# Side-chain swaps in a minibinder against a Pseudorhodobacter Hint domain-containing protein

The target is a Hint domain-containing protein from Pseudorhodobacter.

Target sequence: MTYHTALFEPTSARLSEGIVAGTTVLTLSGEKRVEALKVGDRIITRSGARSLRAVRQIVYPAVNLVSISAAAFGVEQPQENILVLPDQGVLIRGQRAKALCGVAQAVIAARELTDGEFIRMETHFTASVFALEFDHPEVIIADGIELTCTPATVAA

Starting binder sequence: VSSSPSSRRRKRAIVRGLKYFGTGIEDYLEELLGTSDETFRKALRAFLDYAEDEGFDPDFIELLRDALEELEEENR

This is the structural model for those sequences.
């Protein structure tokens, strides 16, 4: 497969965090694919239910993603194989957090969780990624795992 | 007495969200997924009252309150 990587990139900052198309997000109305989320949807977060303020879609022509196999973090965590951005913050808890960081829970970038077997870096021809915006930083539940949604304005 | 498919999905989403707080309340509510919306809502209200009285994590209480509000959309 041959790619033509465009030298032109959008003027918007590259996303460090965002939800890859096909990912299912837990809302008060039920599970919804990220591409079906709308402003005002009540998303279940670690801070309660939060109204989605905005959704931005960015399509990458060639992108590295982290593949996380079903149950890599435990039963139904995730419920299915999922793809995340390498810099996506993943909240881990329990023995895995204790083993990795010596604490009961931690937010770790997905690329730092790679093990070459169940959690792997992959190159994809394209990916559609959705930035979910809330009034404050939130942790959402995506296919059974906890992902951070931080309003990211890259300072540098 | 039964729930609609969309109502059952809503109740399931609530239970799954609550699991991330690890209080154990989600196990009792999970047993009620097949019950009427009124039965589930009454249980949710009872657990909200209990959680408030016992001083549970404010974020957990907020999710219970938001969930109850969602299930009380019909006017009385």
């Amino acid at each position: 497969m041959t790619y033509h990587t465009a030298l032109f990139e959008p003027t918007s900052a590259r996303l460090s965090e965002g939800i890859v198309a096909g990912t299912t997000v837990l809302t008060l109305s039920g599970e919804k694919r990220v591409e079906a989320l709308k402003v005002g949807d009540r998303i279940i977060t670690r801070s309660g239910a939060r109204s989605l303020r905005a959704v931005r879609q960015i399509v990458y022509p060639a992108v590295n993603l982290v593949s996380i196999s079903a149950a890599a973090f435990g039963v139904e965590q995730p419920q299915e194989n999922i793809l995340v951005l390498p810099d996506q913050g993943v909240l881990i808890r329990g023995q895995r957090a204790k083993a990795l960081c010596g604490v009961a829970q931690a937010v770790i970038a997905a690329r730092e969780l790679t093990d070459g077997e169940f959690i792997r870096m992959e190159t994809h021809f394209t990916a559609s990624v959705f930035a979910l915006e809330f009034d404050h930083p939130e942790v959402i539940i995506a296919d059974g795992i906890e992902l951070t949604c931080t309003p990211a304005t890259v300072a540098a | 007495v039964s729930s609609s498919p969309s109502s059952r999905r809503r109740k399931r989403a609530i239970v799954r969200g609550l699991k991330y707080f690890g209080t154990g309340i989600e196990d009792y509510l999970e047993e009620l997924l097949g019950t009427s919306d009124e039965t589930f809502r009454k249980a949710l209200r009872a657990f909200l009252d209990y959680a408030e009285d016992e001083g549970f994590d404010p974020d957990f209480i907020e999710l219970l309150r938001d969930a109850l509000e969602e299930l009380e959309e019909e006017n009385r």

All structures and effects on binding described here are computed, and none has been tested by experiment.

## Design 1: Y20F

For the binder in complex with the target, Y20F is predicted to be a roughly affinity-neutral swap. In binder helix 1, Y20 lies against target I141, G144 and E146, makes backbone hydrogen bonds with R46 and R93, and hydrogen-bonds to the G144 backbone. Phenylalanine keeps the packing and the R93 bond but loses the others, while binder E70 gains a salt bridge with target R42. The ring therefore seems to matter more than its hydroxyl. The starting binder remains the parent sequence, the best so far and the basis for the next swap.

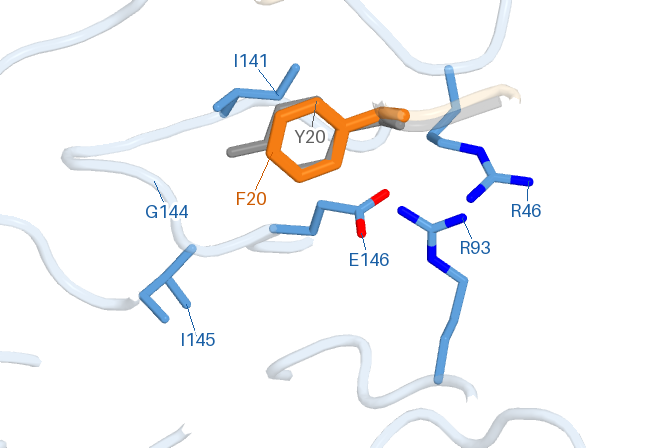
Binder swap Y20F, with the old side chain in gray, the new one in orange, and target residues including R46, I141, G144 and E146 in blue. The close-ups each come from a single predicted structure, whose polar contacts are dashed; the text goes by what most predictions agree on, which may be fewer bonds.

## Design 2: D66W

Benchmarked against the parent sequence, D66W ranks far lower for predicted binding. D66, in binder helix 4, forms a salt bridge with target R42 and rests on A49, hydrogen-bonding to its backbone. Tryptophan replaces the small carboxylate with a bulky, uncharged ring, and the binder can no longer be placed reliably. Lost polar contacts and crowding are both plausible causes, and D66 stays.

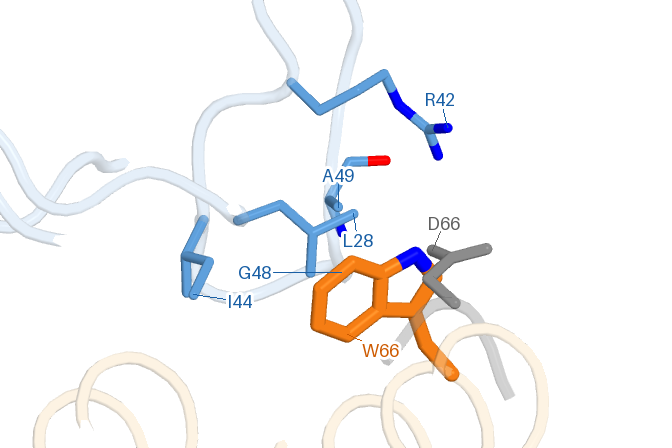
Binder swap D66W beside target R42, I44 and A49.

## Design 3: R10Y and R16N

When the binder is modified through R10Y and R16N, its predicted affinity falls sharply. In helix 1 of the parent sequence, R10 touches target S29, while R16 lies on target L26, pairs with E31 and hydrogen-bonds to Q79. The variant has no dependable bound model. Asparagine lacks arginine's reach and charge, which could explain the loss, but the tyrosine may also contribute. Neither swap is kept.

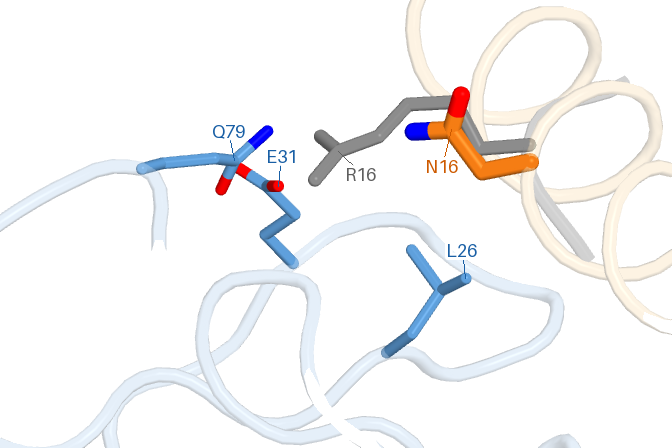
Binder swap R16N, overlaid on the parent pose, with target L26, E31 and Q79.

## Design 4: G17I and D59T

Compared with the parent sequence, G17I with D59T produces much looser modeled binding. G17 in binder helix 1 only grazes target L26, I44 and I141, and D59 in helix 4 sits against target S47. How the variant docks is uncertain. Isoleucine may need room that glycine does not, although its effect cannot be separated from that of threonine. Both swaps are dropped.

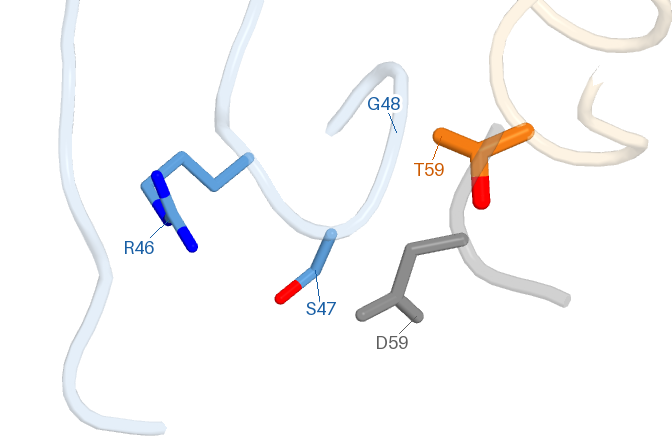
Binder swap D59T near target R46, S47 and G48.

## Design 5: E70F

In the modeled complex, E70F is an affinity-enhancing swap. E70 in binder helix 4 contacts target L28, whereas phenylalanine extends across L28, S29 and R42. Binder R9 also comes to rest on target G30. An aromatic ring probably suits the nonpolar leucine better than a carboxylate does, and it can lie along an arginine side chain. E70F joins the parent sequence.

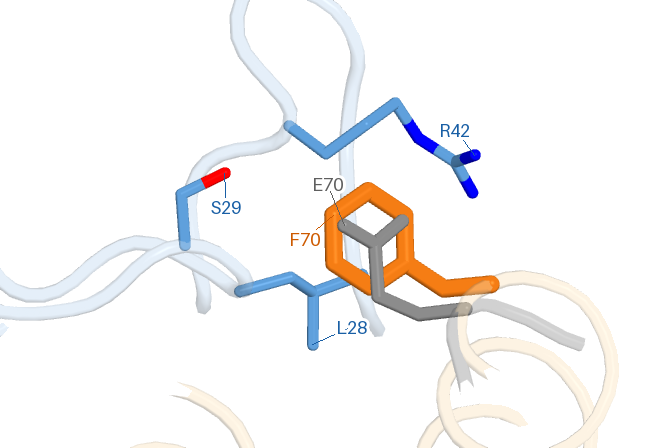
Binder swap E70F with target L28, S29 and R42.

## Design 6: K19R and D66E

Set against the new parent sequence, K19R with D66E ranks far lower for computed binding. K19 in binder helix 1 has no persistent target contact, while D66 touches target A49 and hydrogen-bonds to its backbone. Both swaps preserve charge, yet no convincing complex emerges. Glutamate's extra methylene may misplace the carboxylate, though K19R is not ruled out. Neither is carried forward.

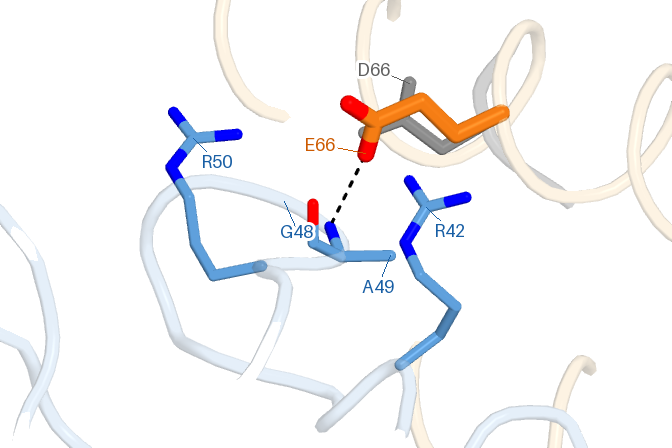
Binder swap D66E beside target R42, A49 and R50.

## Design 7: S6E

With S6E introduced into the binder, predicted affinity rises substantially. Neither serine nor glutamate at this helix 1 position touches the target consistently, so the contacts do not explain the gain. One possibility is that a negative charge near the start of the helix, close to binder R9 and R10, stabilizes the helix itself. The parent sequence now carries S6E and E70F.

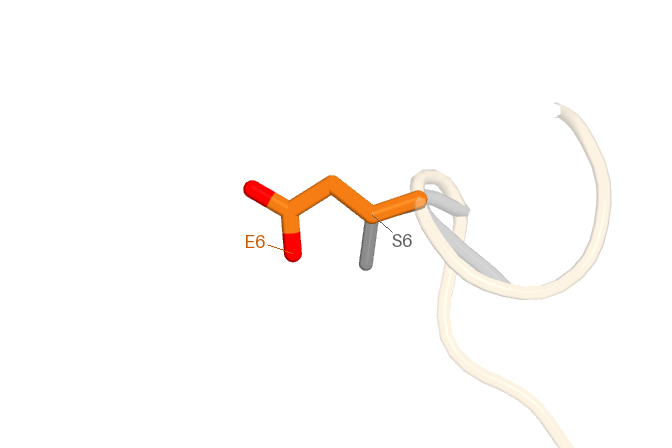
Binder swap S6E, with no target residue near enough to be shown.

## Design 8: F21I and D59Q

Relative to the parent sequence, F21I with D59Q is expected to produce much looser binding. F21 in binder helix 1 and D59 in helix 4 both lean on target R46, and D59 also meets S47. The variant finds no well-defined position on the target. Losing a flat ring against the arginine may be costly, as may lengthening residue 59. Both swaps are set aside.

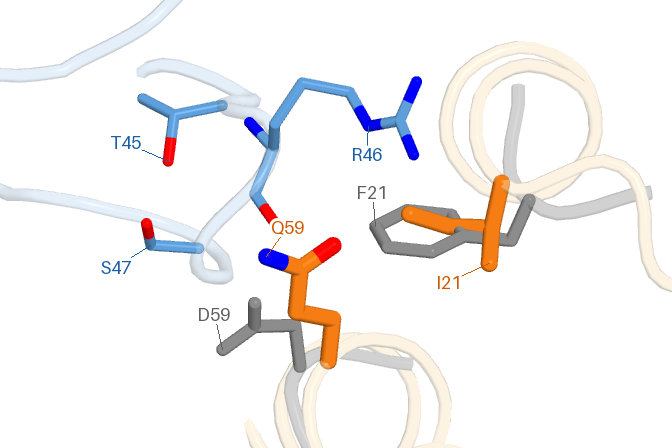
Binder swaps F21I and D59Q, superimposed on the parent pose, with target T45, R46 and S47.

## Design 9: A13F and E62Q

For the bound minibinder, A13F with E62Q is predicted to be a strongly affinity-reducing change. A13 in binder helix 1 sits against target G30, and E62 in helix 4 touches target G48 and forms a salt bridge with R50. No reliable bound arrangement is found. Phenylalanine may be too large for the space alanine occupies, but this design alone cannot distinguish crowding from the loss of charge. The parent sequence is unchanged.

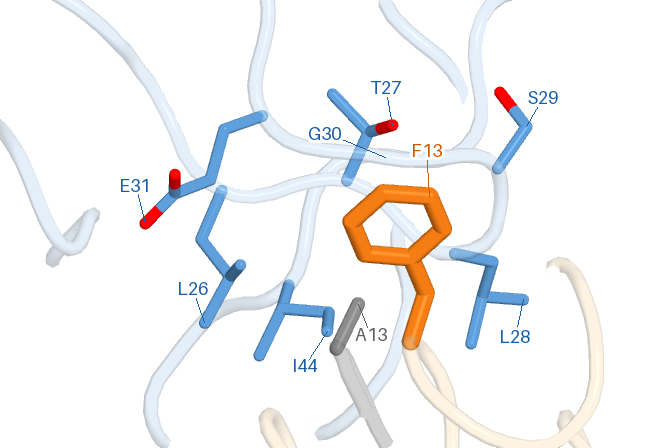
Binder swap A13F facing target L26 through E31 and I44.

## Design 10: R10K

Benchmarked against the parent sequence, R10K ranks about equally for predicted binding. Lysine in binder helix 1 rests on target S29 just as arginine does. Both are long and positively charged, and the contact apparently does not require arginine's guanidinium group. R10 is retained.

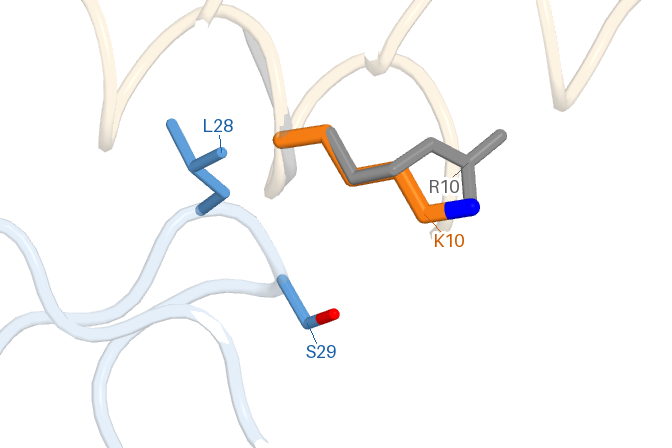
Binder swap R10K next to target L28 and S29.

## Design 11: E62Y and F70N

When the binder takes on E62Y and F70N, its computed affinity falls steeply. These helix 4 swaps remove the carboxylate that pairs with target R50 and the ring that covers target L28, S29 and R42, and the binding mode becomes uncertain. Small, polar asparagine is probably a poor partner for L28, although the added bulk at binder position 62 could also matter. Neither swap is adopted.

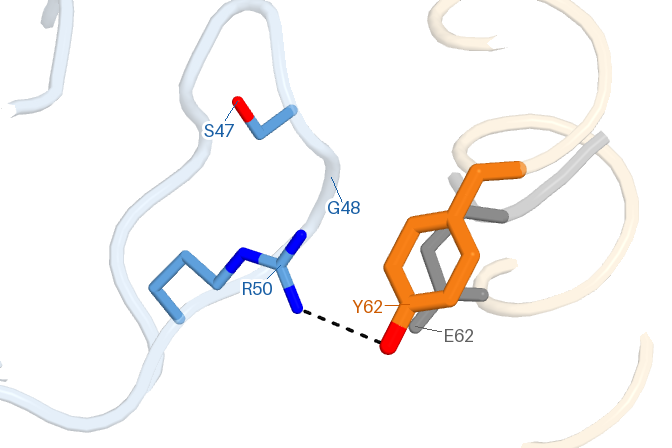
Binder swap E62Y near target S47, G48 and R50.

## Design 12: L63M

Compared with the parent sequence, L63M produces roughly equivalent modeled binding. L63 in binder helix 4 nestles against target I44, G48 and A49, and methionine keeps I44 and G48. Elsewhere, binder R16 gains packing with target E31 and a hydrogen bond to Q79, while binder E62 and F70 lose their contacts with target G48 and R42, respectively. The site seems to accept another nonpolar side chain of similar size, with gains and losses perhaps offsetting each other. L63 stays.

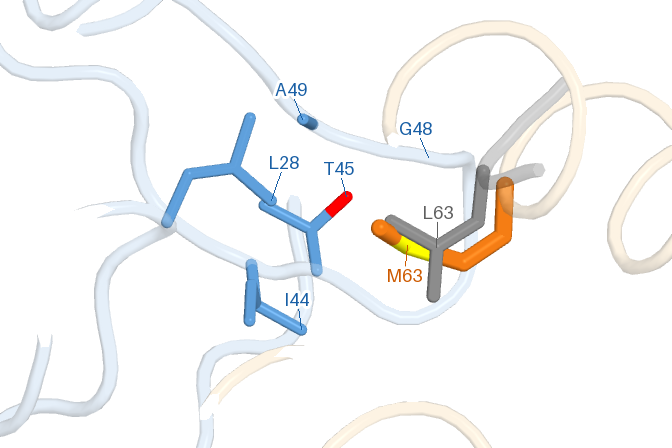
Binder swap L63M with target I44, G48 and A49.

## Design 13: R10L and F21H

In the complex, R10L with F21H is expected to be a strongly affinity-reducing change. Both lie in binder helix 1, where R10 meets target S29 and F21 meets target R46. The variant cannot be docked with confidence. Histidine is smaller and more polar than phenylalanine and may cover R46 less well. That would fit design 8, but neither design changes F21 alone. Both swaps are discarded.

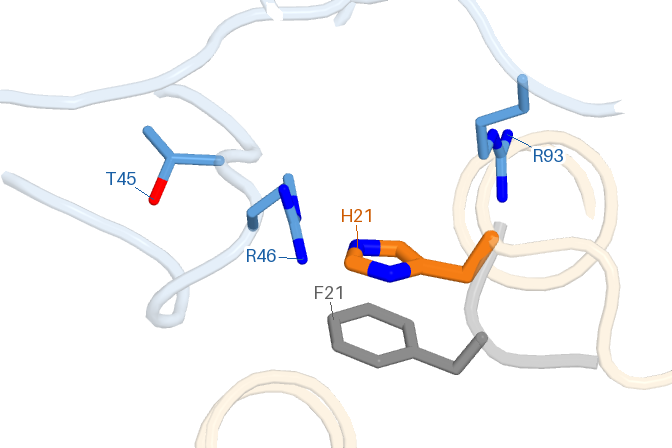
Binder swap F21H beside target T45, R46 and R93.

## Design 14: G17M

Against the parent sequence, G17M ranks far lower for predicted binding. Binder G17 makes only glancing contact with target L26 and I44, and methionine leaves the binder without a trustworthy placement. Although those target residues are nonpolar, helix 1 probably passes too close to admit a large side chain. This single swap supports the crowding proposed for G17I in design 4. G17 is kept.

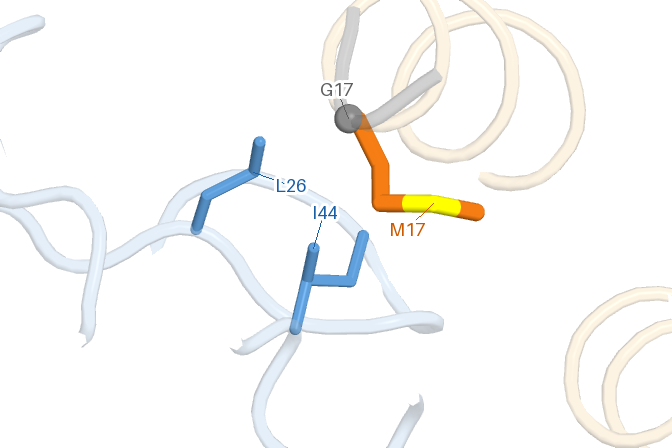
Binder swap G17M, overlaid on the parent pose, with target L26 and I44.

## Design 15: R9G and F70H

With the binder modified through R9G and F70H, predicted affinity falls. R9 in binder helix 1 brushes target S29 and G30, and glycine brushes only G30. H70 still touches target L28 and adds a hydrogen bond to its backbone, but gives up S29 and R42. Binder D66 also loses a salt bridge with target R50. The new bond may not repay the lost packing, and glycine may separately destabilize the helix. The parent sequence stands.

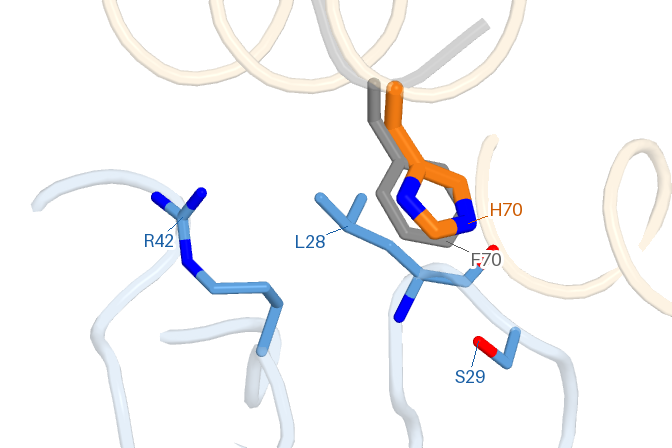
Binder swap F70H with target L28, S29 and R42.

## Design 16: Y20W and D59N

Relative to the parent sequence, Y20W with D59N produces much looser computed binding. Binder W20 keeps the contacts with target R46, I141 and E146 and adds packing against Q77 and G144, but loses the hydrogen bond to the G144 backbone. Binder N59 stays on target R46 and S47 and gains a hydrogen bond to the R46 backbone. These contacts do not readily explain the drop, since Y20F loses the G144 bond at little predicted cost. The larger indole may fit awkwardly. The pair is not kept.

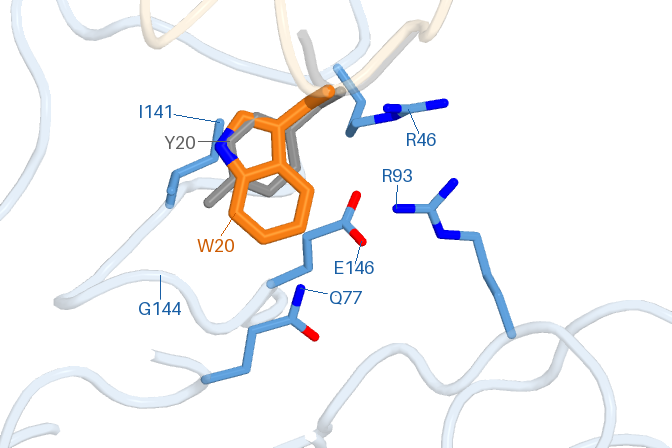
Binder swap Y20W among target R46, Q77, I141, G144 and E146.

## Design 17: D59N and E62Q

For the binder in complex with the target, D59N with E62Q is predicted to be affinity-enhancing. In binder helix 4, N59 retains contact with target R46 and S47, and Q62 with target G48. The salt bridges from binder positions 62 and 66 to target R50 disappear, so the contacts offer no clear reason for the gain. Neutral amides may be cheaper to bury against this loop than carboxylates, though neither swap can be credited alone. The result also points to A13F and Y20W as the likelier liabilities in designs 9 and 16. Both amides enter the parent sequence.

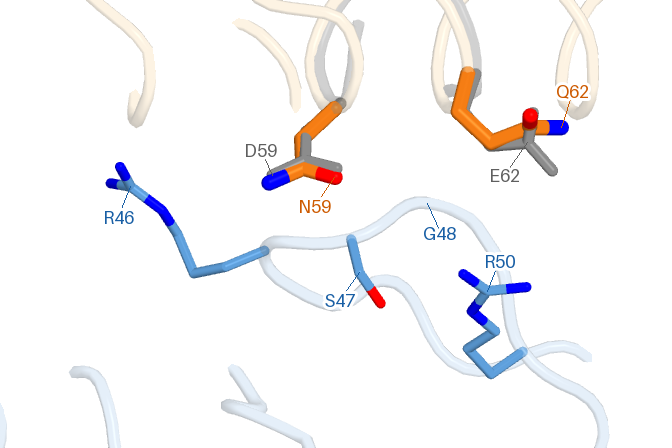
Binder swaps D59N and E62Q along target R46, S47, G48 and R50.

## Design 18: D66N and F70Y

Benchmarked against the updated parent sequence, D66N with F70Y ranks far lower for modeled binding. In the parent, binder D66 pairs with target R42 and hydrogen-bonds to the A49 backbone, while binder F70 lies on target L28. The variant yields no credible complex. Asparagine cannot form the salt bridge, which is a plausible cause, but tyrosine's added hydroxyl may also interfere. Neither swap is retained.

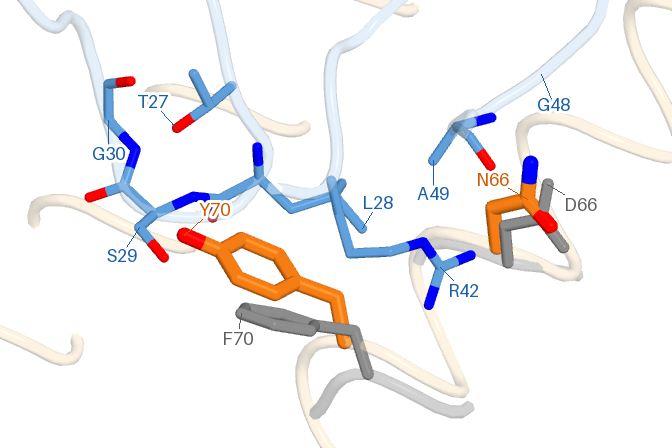
Binder swaps D66N and F70Y, superimposed on the parent pose, with target L28, S29, R42 and A49.

## The highest-ranked sequence

Design 17 is the best of the series. It carries S6E, D59N, E62Q and E70F, ranks far above the starting binder for predicted binding, and has a confidently modeled interface.

Final binder sequence: VSSSPESRRRKRAIVRGLKYFGTGIEDYLEELLGTSDETFRKALRAFLDYAEDEGFDPNFIQLLRDALEFLEEENR

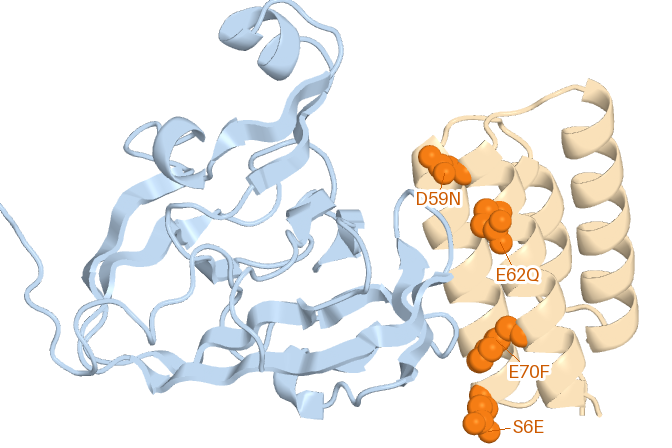
The final complex, with the target in pale blue, the binder in pale orange, and side chains that differ from the start as orange spheres.

## What the predictions favor

On binder helix 1, the predictions favor tyrosine or phenylalanine at position 20, against target I141, G144 and E146. The best design also keeps F21 on target R46 and R16 reaching target E31 and Q79, although these binder positions are varied only in paired swaps. Arginine or lysine serves at position 10, beside target S29. Positions 13 and 17 appear to need very small residues, and glutamate is favored at position 6 despite having no steady target contact.

On binder helix 4, the models favor N59 and Q62 together along the target loop from R46 to G48, leucine or methionine at position 63 over target I44, and phenylalanine at position 70 on target L28. Position 66 appears to need both the length and the charge of aspartate to engage target R42 and A49.

The predictions argue against a large residue at binder position 17 or 66 and, less directly, against any other replacement of D66, bulk at 13, tryptophan at 20, loss of F21, and polar substitutes for F70.